The target is the DNA repair protein XRCC3 homolog from Spinacia oleracea.

Target sequence: MSANSQKITTRCHAIDTILQGGISVGEVTELCGDNTTGKTQLCLQTSIACQLLPSLGGMFGATIYIHSIGPFPIRRLTSLIPFILETSLDVNDKPCDHITTKQVESPYELPDVLDWVVKLVKQSHNTCRHVRLVVIDSIASICTSHFENTAVGLESRTQLLRAIGYGLKSIASKYNLAVLVVNNVVDVFPSDSDSSTHFMMSSGRKVRPALGNVWTRDIGTRLFLSKSINPSDQTCGRLLSVLLSSTLELDVCRFKITEKGVVDA

Starting minibinder sequence: MSKKEKKEKKRKERRKRTIRAIRILAEDIEEMLEALKSSSGDDSVEIAGNAISLMSMLMLVIAYMARQLKKDKEED

Structure prediction before any mutation:
Amino acid sequence: MSANSQKITTRCHAIDTILQGGISVGEVTELCGDNTTGKTQLCLQTSIACQLLPSLGGMFGATIYIHSIGPFPIRRLTSLIPFILETSLDVNDKPCDHITTKQVESPYELPDVLDWVVKLVKQSHNTCRHVRLVVIDSIASICTSHFENTAVGLESRTQLLRAIGYGLKSIASKYNLAVLVVNNVVDVFPSDSDSSTHFMMSSGRKVRPALGNVWTRDIGTRLFLSKSINPSDQTCGRLLSVLLSSTLELDVCRFKITEKGVVDA
Amino acid sequence: MSKKEKKEKKRKERRKRTIRAIRILAEDIEEMLEALKSSSGDDSVEIAGNAISLMSMLMLVIAYMARQLKKDKEED
């Protein structure tokens, strides 16, 4: 139906440029990379940027933010608000009210949580601020240590991941909203016999996205975040790479993380 | 603009983006190699790991460009 040309700005010009405006509405975008590469920072920033008017690259939208281990980082979110909204910050507006959070500890909860997401999305259509972004931070953390290493456990994992991926893809398409999912990377060892497995390098280690190919099937765009620290002066080079996309070309850009958020390097 | 001209413009724009990505990676690799010259011990291992990771991404971008050039030739 829709051409899926709508984007939600990340408020980082370099990232928006290689994403052709920002995070795509209508599909699932995966952020993958090692810990501390900036995945959560980009999610928080986009959740705020989603609230901007379309003329500024937002969708005047609300966000449903599903998170896993630990409390939602409310202090960091709050500190980002003035930098991301700038002059759009209205004294009468409460940006945190436009981000609904839900903690999820087990992948078995996710099907019910997705039903809850759909309910909230539909309810938002009765207001002036529709849900336009759904964040899962992190699908890898939610799935960690919940599946037995048996034939039954692995099949249960496959069925559940397939259902979750299809559900997210359907929600993005049907309700014309963006889905942003955080994934981790896992090591690929030299003794692995599957030489056809796609992998990346992170800090000198051969890695691949967690959750495997069954999960990858439902991803419209995969973004890889990486960092390189110079230990002598602690400078940190960060890259965002488009690895897989149905609509975007393979590309790379620099960014950095400061008190103002994810910004151009 | 003809179909041929639109196709060639798209190819040129893709090449410019890919070359930009290659330059970003090459610059970061050079920075890591420069840092390696003055490093020792565990720092050298970490810097080498960073350089290898950047080189791996560069190889992916170049492989992508090669596939696109091959596709373009086949369409002509």
């Amino acid at each position: 139906m829709s051409a899926n040309s709508q984007k939600i700005t990340t408020r980082c010009h370099a990232i928006d440029t290689i994403l052709q405006g920002g995070i795509s509405v209508g599909e699932v975008t995966e952020l993958c990379g090692d810990n501390t590469t900036g995945k959560t920072q980009l999610c928080l920033q986009t959740s705020i940027a989603c609230q901007l008017l379309p003329s500024l690259g937002g969708m005047f939208g609300a966000t449903i933010y599903i998170h896993s281990i630990g409390p939602f980082p409310i202090r960091r979110l709050t500190s980002l608000i003035p930098f991301i909204l700038e002059t759009s910050l209205d004294v009468n507006d409460k940006p945190c009210d436009h981000i609904t959070t839900k903690q999820v500890e087990s992948p078995y909860e996710l099907p019910d949580v997705l039903d809850w997401v759909v309910k909230l999305v539909k309810q938002s259509h009765n207001t002036c601020r529709h849900v336009r972004l759904v964040v899962i931070d992190s699908i890898a953390s939610i799935c960690t240590s919940h599946f037995e290493n048996t034939a039954v456990g692995l099949e249960s994992r496959t069925q559940l991941l397939r259902a979750i991926g299809y559900g997210l893809k359907s929600i993005a398409s049907k309700y014309n909203l963006a889905v942003l999912v955080v994934n981790n990377v896992v090591d690929v060892f030299p003794s692995d016999s599957d030489s056809s497995t796609h992998f990346m390098m992170s800090s000198g280690r051969k890695v691949r996205p967690a959750l495997g190919n069954v999960w990858t099937r439902d991803i419209g765009t995969r973004l890889f975040l990486s960092k390189s620290i110079n230990p002598s002066d602690q400078t940190c080079g960060r890259l965002l790479s488009v690895l897989l996309s149905s609509t975007l070309e393979l590309d790379v850009c620099r960014f950095k993380i400061t008190e103002k958020g994810v910004v151009d390097a | 603009m003809s179909k041929k001209e639109k196709k060639e413009k798209k190819r040129k724009e893709r090449r410019k983006r890919t070359i930009r990505a290659i330059r970003i990676l090459a610059e970061d690799i050079e920075e890591m190699l420069e840092a390696l010259k003055s490093s020792s011990g565990d720092d050298s291992v970490e810097i080498a790991g960073n350089a290898i990771s950047l080189m791996s991404m560069l190889m992916l971008v170049i492989a992508y460009m090669a596939r696109q050039l091959k596709k373009d030739k086949e369409e002509d």

All structures and outcomes here are computed predictions rather than experimental measurements.

## Mutant 1

The binder was changed by Arg17Lys + Asp28Glu + Tyr64Phe, and predicted binding was severely impaired. In the starting design, our reference, Arg17 on helix 1 bonded to the target's Ile18 backbone and Asp251. Asp28 paired with target Arg254, and Tyr64 on helix 2 hydrogen-bonded to target Glu249. Though conservative, the substitutions altered reach or removed hydrogen-bonding groups. The mutant could not be placed reliably, leaving the cause unresolved.

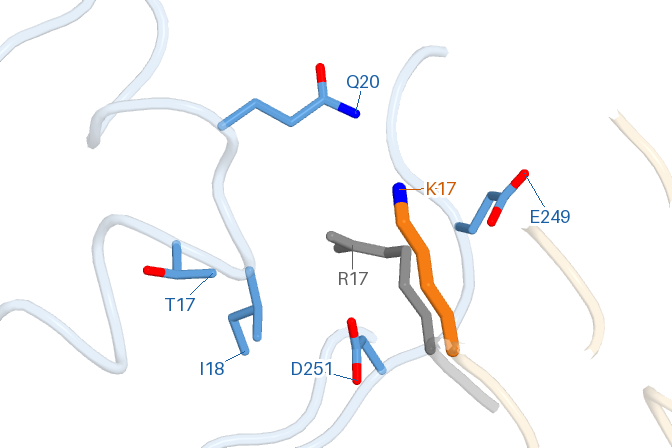
Arg17Lys near target Ile18 and Asp251, with the old side chain gray, the new one orange and target residues blue. Throughout, dashed lines are the polar contacts of just the one model drawn; the text counts only contacts that most of the models share.

## Mutant 2

When introduced into this binder, Arg17Tyr + Arg20Ser + Met32Arg greatly impaired predicted binding. Both original arginines had formed salt bridges to target Asp251, while Met32 only grazed target Asn230. No dependable pose emerged, but stripping the positive charge facing that aspartate was a plausible cause.

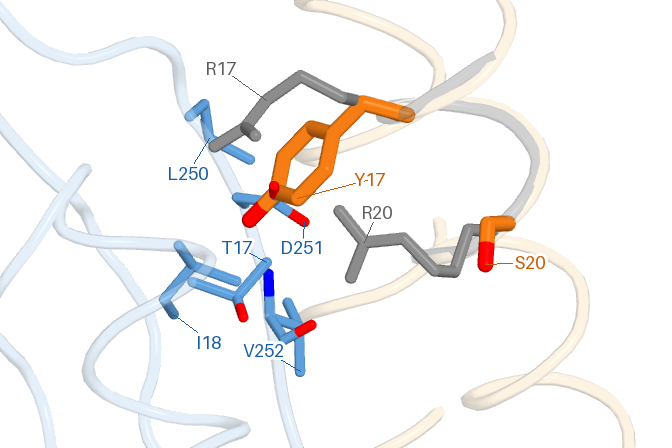
Arg17Tyr + Arg20Ser overlaid on the reference pose, near target Ile18 and Asp251.

## Mutant 3

In the presence of Arg17Phe + Asp43Ser + Ile47Thr + Leu54Ile, modelled binding appeared sharply diminished. Phenylalanine could supply none of Arg17's polar bonds. On helix 2, Asp43 and Ile47 had rested against target Pro231, and both became smaller; Leu54 had been peripheral. Without a trustworthy pose, I could not separate these effects.

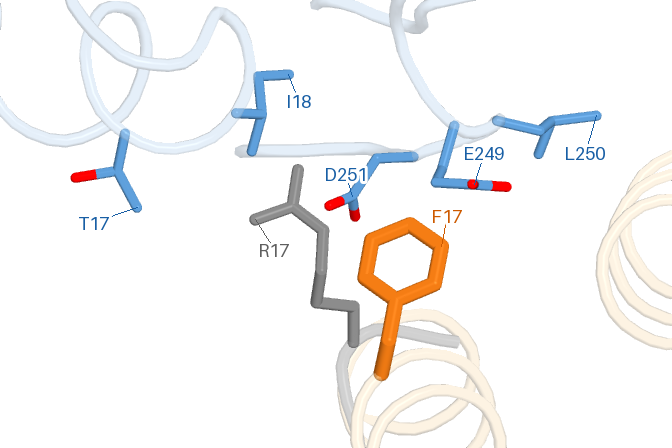
Arg17Phe overlaid on the reference pose, near target Ile18 and Asp251.

## Mutant 4

The set Arg17Lys + Leu25Glu + Leu54Pro + Val61Ile fell far below the reference in predicted binding. Leu25 and Val61 had covered target Val252 and Leu250, respectively. Placement was again uncertain. Charge against a valine and proline within helix 2 were both suspect, although every mutant so far had also lost Arg17.

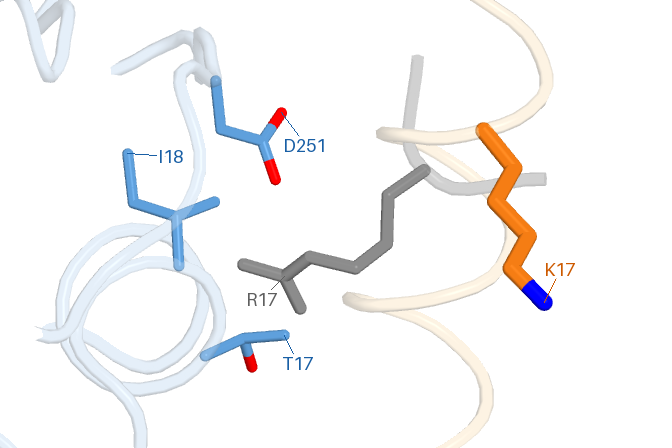
Arg17Lys overlaid on the reference pose, near target Thr17, Ile18 and Asp251.

## Mutant 5

For Met32Gln + Ser53Asp + Gln68Asn, the predicted change in binding was an increase. Ser53 on helix 2 had lain against target Met201 and hydrogen-bonded to the Ser203 and Gly204 backbone. Asp53 kept these interactions and extended them to target Ser202. Binder Ile52 also settled against Met201, while Gly49 lost its backbone bond to Gly204.

A carboxylate is well suited to exposed backbone amides, and with Gln32 marginal and Asn68 off the interface, Asp53 was the likeliest contributor. All three substitutions entered the new reference.

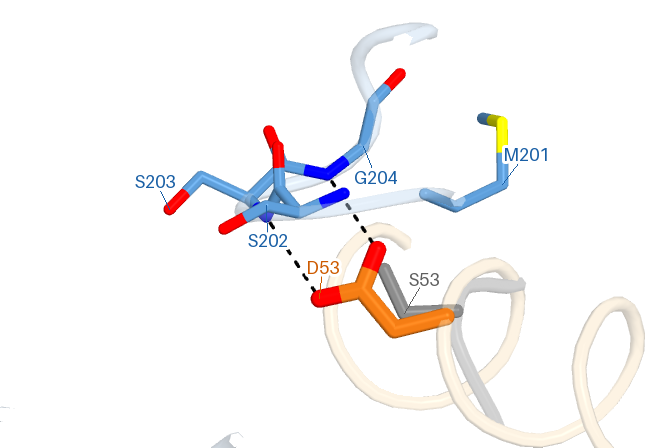
Ser53Asp beside target Met201, Ser202, Ser203 and Gly204.

## Mutant 6

Carrying Ile29Ala + Glu46Ile + Gly49Lys + Ser56Gly, the modelled complex appeared more stable than the reference. Ile46 met target Pro231 as glutamate had, probably offering the ring a better nonpolar partner. Lys49 lay along target Ser203 and Gly204, where glycine had scarcely reached, and binder Ile52 gained contact with Gly204.

Gly56 largely gave up target Met201, binder Tyr64 stopped packing against Glu249, and position 29 stayed off the interface. Better loop coverage may have outweighed the losses. This mutant became the reference.

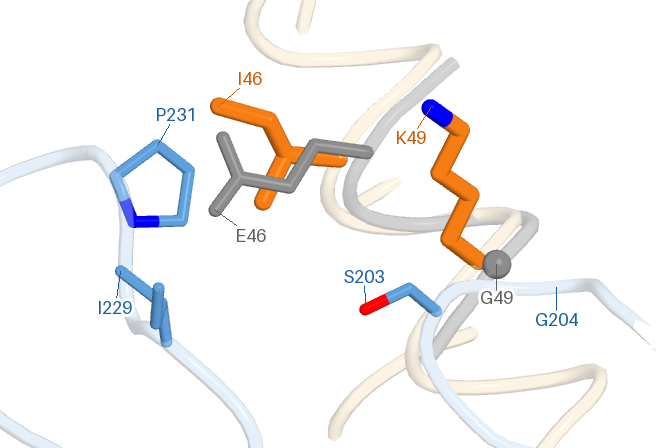
Glu46Ile + Gly49Lys with target Ser203, Gly204 and Pro231.

## Mutant 7

With the binder changed by Arg14Lys + Arg20Lys + Asp43Val + Ile46Met, predicted binding weakened. Lys14 added a salt bridge to target Glu249, but Lys20 lost arginine's bonds to Asp251 and the Val252 backbone. Met46 still touched target Pro231, whereas Val43 and the unchanged Ile47 drew away. Either loss could have outweighed the new bridge.

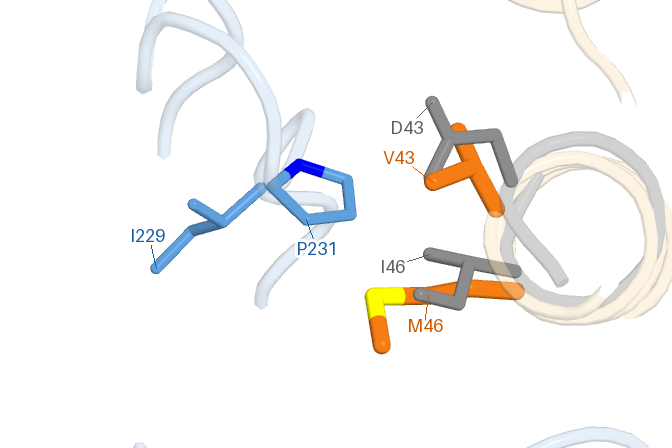
Ile46Met + Asp43Val near target Ile229 and Pro231.

## Mutant 8

Introducing Lys7Leu + Leu25Ile + Leu60Ile left predicted binding about the same. Position 7 made no lasting contact, and Ile25 covered target Val252 as leucine had. Ile60 packed against target Met200, previously only brushed, while binder Arg20 lost its bond to the Val252 backbone. These similar hydrophobic side chains seemed tolerated, but the reference stood.

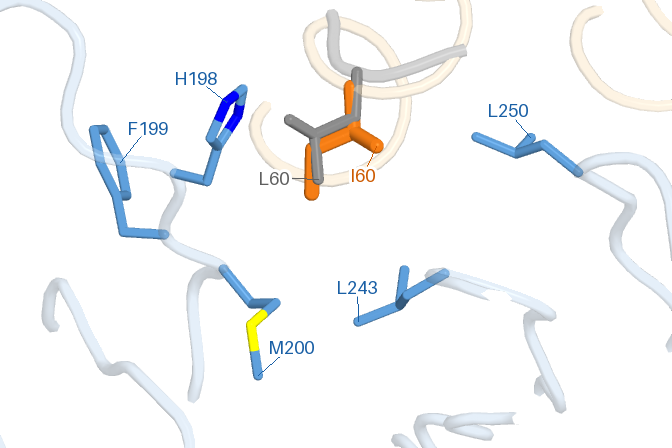
Leu60Ile near target Phe199, Met200 and Leu250.

## Mutant 9

With Ala51Ile + Asp53Ser + Met57Gln present, computed binding appeared diminished. Reverting to Ser53 removed the bond to the target's Ser202 backbone. Binder Ile52 left Met201, and position 49 regained its backbone bond to Gly204.

Met57 had nestled against target Phe224, Ser241 and Leu243. Gln57 kept Phe224 and hydrogen-bonded to Ser226 and Ser241, but lost Leu243. Those bonds may not have repaid burying an amide, though the reversion could equally explain the result. Ile51 made no lasting contact.

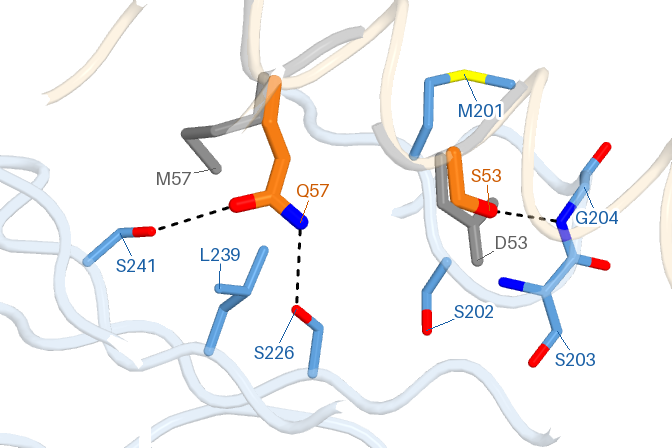
Asp53Ser + Met57Gln near target Ser202, Ser226 and Ser241.

## Mutant 10

The combination Arg14Lys + Leu60Thr + Tyr64Val underperformed the reference in predicted binding. Lys14 again bridged to target Glu249. Thr60 exchanged leucine's glancing contacts for packing against target His198 and a bond to the Phe199 backbone, and binder Met59 reached Phe199. Val64 retained target Leu250 but could not hydrogen-bond to Glu249. Despite the added contacts, losing tyrosine's reach and hydroxyl may have cost more.

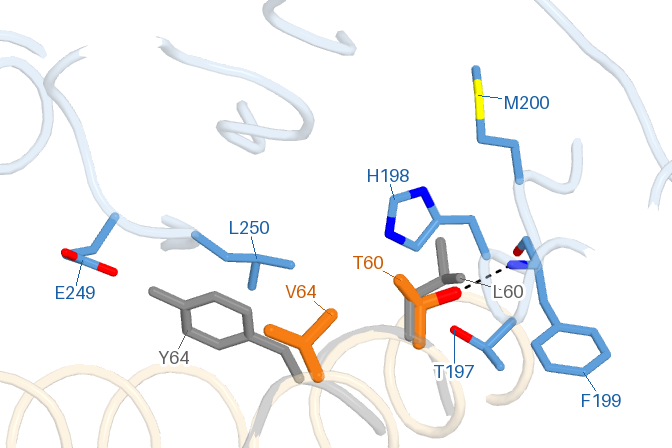
Leu60Thr + Tyr64Val near target His198, Phe199, Glu249 and Leu250.

## Mutant 11

For Arg20Glu + Ile24Leu + Leu54His, predicted binding decreased. Glu20 lost arginine's hold on target Asp251 and Val252, and would be expected to repel the aspartate. Leu24 still lay against target Arg254 but lacked isoleucine's packing on Val252 and backbone bond to Arg254. His54 remained peripheral, so I suspected helix 1's looser grip on this strand.

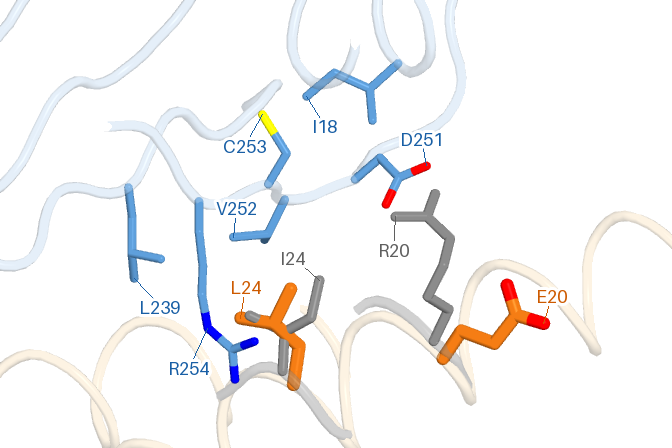
Ile24Leu + Arg20Glu along target Asp251, Val252 and Arg254.

## Mutant 12

Bearing Ile24Glu + Asp43Tyr + Asp53Tyr + Tyr64Arg, the complex was predicted to be much less stable than the reference. No reliable pose was found. All four positions had touched the target. Glu24 would put charge against target Val252, and Tyr53 would force a ring where aspartate had fitted the Ser202–Gly204 backbone, but neither explanation was isolated.

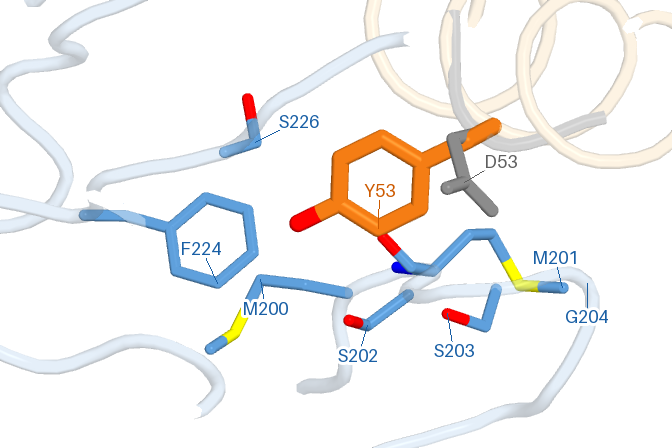
Asp53Tyr overlaid on the reference pose, near target Met201 through Gly204.

## Mutant 13

After the binder received Ile47Thr + Gly56Pro + Leu60Phe, predicted binding was badly impaired. Thr47 lost target Pro231, Pro56 pressed against Phe199 and Met201, and Phe60 reached Leu243. The binder shifted, gaining contacts that included a salt bridge from its Glu31 to target Arg254. However, its Arg14 and Ala21 lost their packing, and Ile24 its backbone bond. A helix-distorting proline or the bulky ring may have displaced it.

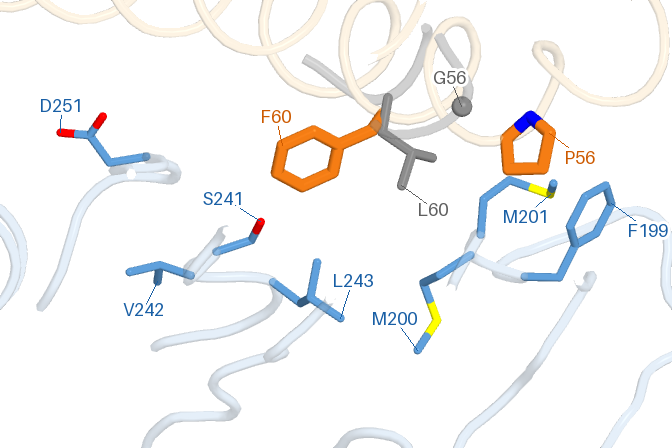
Leu60Phe + Gly56Pro near target Phe199, Met201 and Leu243.

## Mutant 14

Introducing Arg20Lys + Asp28Asn + Lys49Gln + Asn50Gln greatly weakened predicted binding. The glutamines preserved the old contacts, Gln49 with target Ser203 and Gly204, Gln50 with Ser228 and Ile229, although binder Ile46 left Pro231.

Lys20 again failed to engage, and neutral Asn28 traded target Arg254 for a hydrogen bond to Ser228. Binder Glu27 and Ile24 also lost their bonds to Arg254, while Glu31 gained a salt bridge. Unravelling this charged network was the most plausible cause.

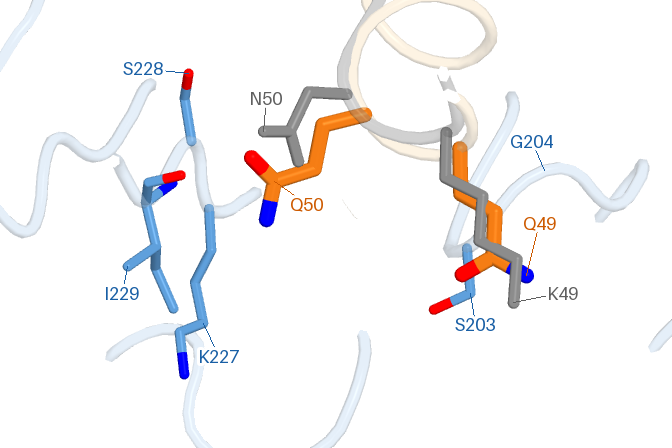
Asn50Gln + Lys49Gln near target Ser203, Gly204, Ser228 and Ile229.

## The overall best design

Mutant 6 was best, with a confidently modelled interface and better predicted binding than the start. It carried Ile29Ala + Met32Gln + Glu46Ile + Gly49Lys + Ser53Asp + Ser56Gly + Gln68Asn.

Final sequence: MSKKEKKEKKRKERRKRTIRAIRILAEDAEEQLEALKSSSGDDSVIIAKNAIDLMGMLMLVIAYMARNLKKDKEED

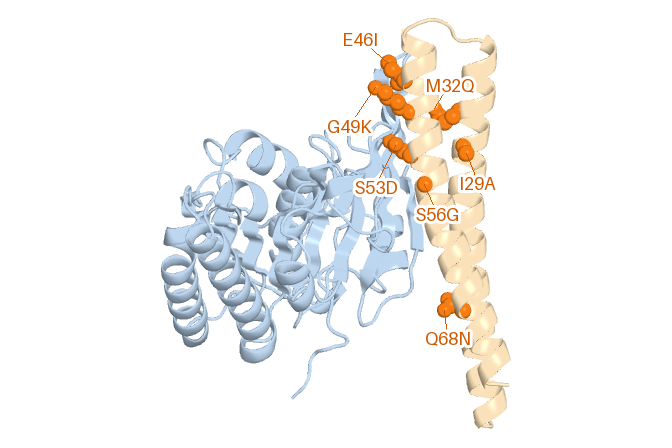
The final complex, target pale blue and binder pale orange, with side chains differing from the start as orange spheres.

## What the target wants

Since substitutions always came in groups, these preferences were inferred. On binder helix 1, the predictions favored Arg17 and Arg20 facing target Asp251, and acidic residues at 27 and 28 facing Arg254. Between them, target Val252 suited nonpolar Ala21, Ile24 and leucine or isoleucine at 25.

On helix 2, they favored Ile46 and Ile47 against target Pro231, Asn50 at the Ile229 backbone, and Lys49, Ile52 and compact, hydrogen-bonding Asp53 along Met201–Gly204. Hydrophobic Met57 covered target Phe224 and Leu243, while Val61 and Tyr64 covered Leu250, the tyrosine also bonding to Glu249.

The predictions argued against replacing Arg17 or Arg20, even with lysine, and against polar residues at the hydrophobic contacts, proline within helix 2, or aromatic bulk at 53 or 60. New polar contacts did not rescue mutants that had surrendered established ones.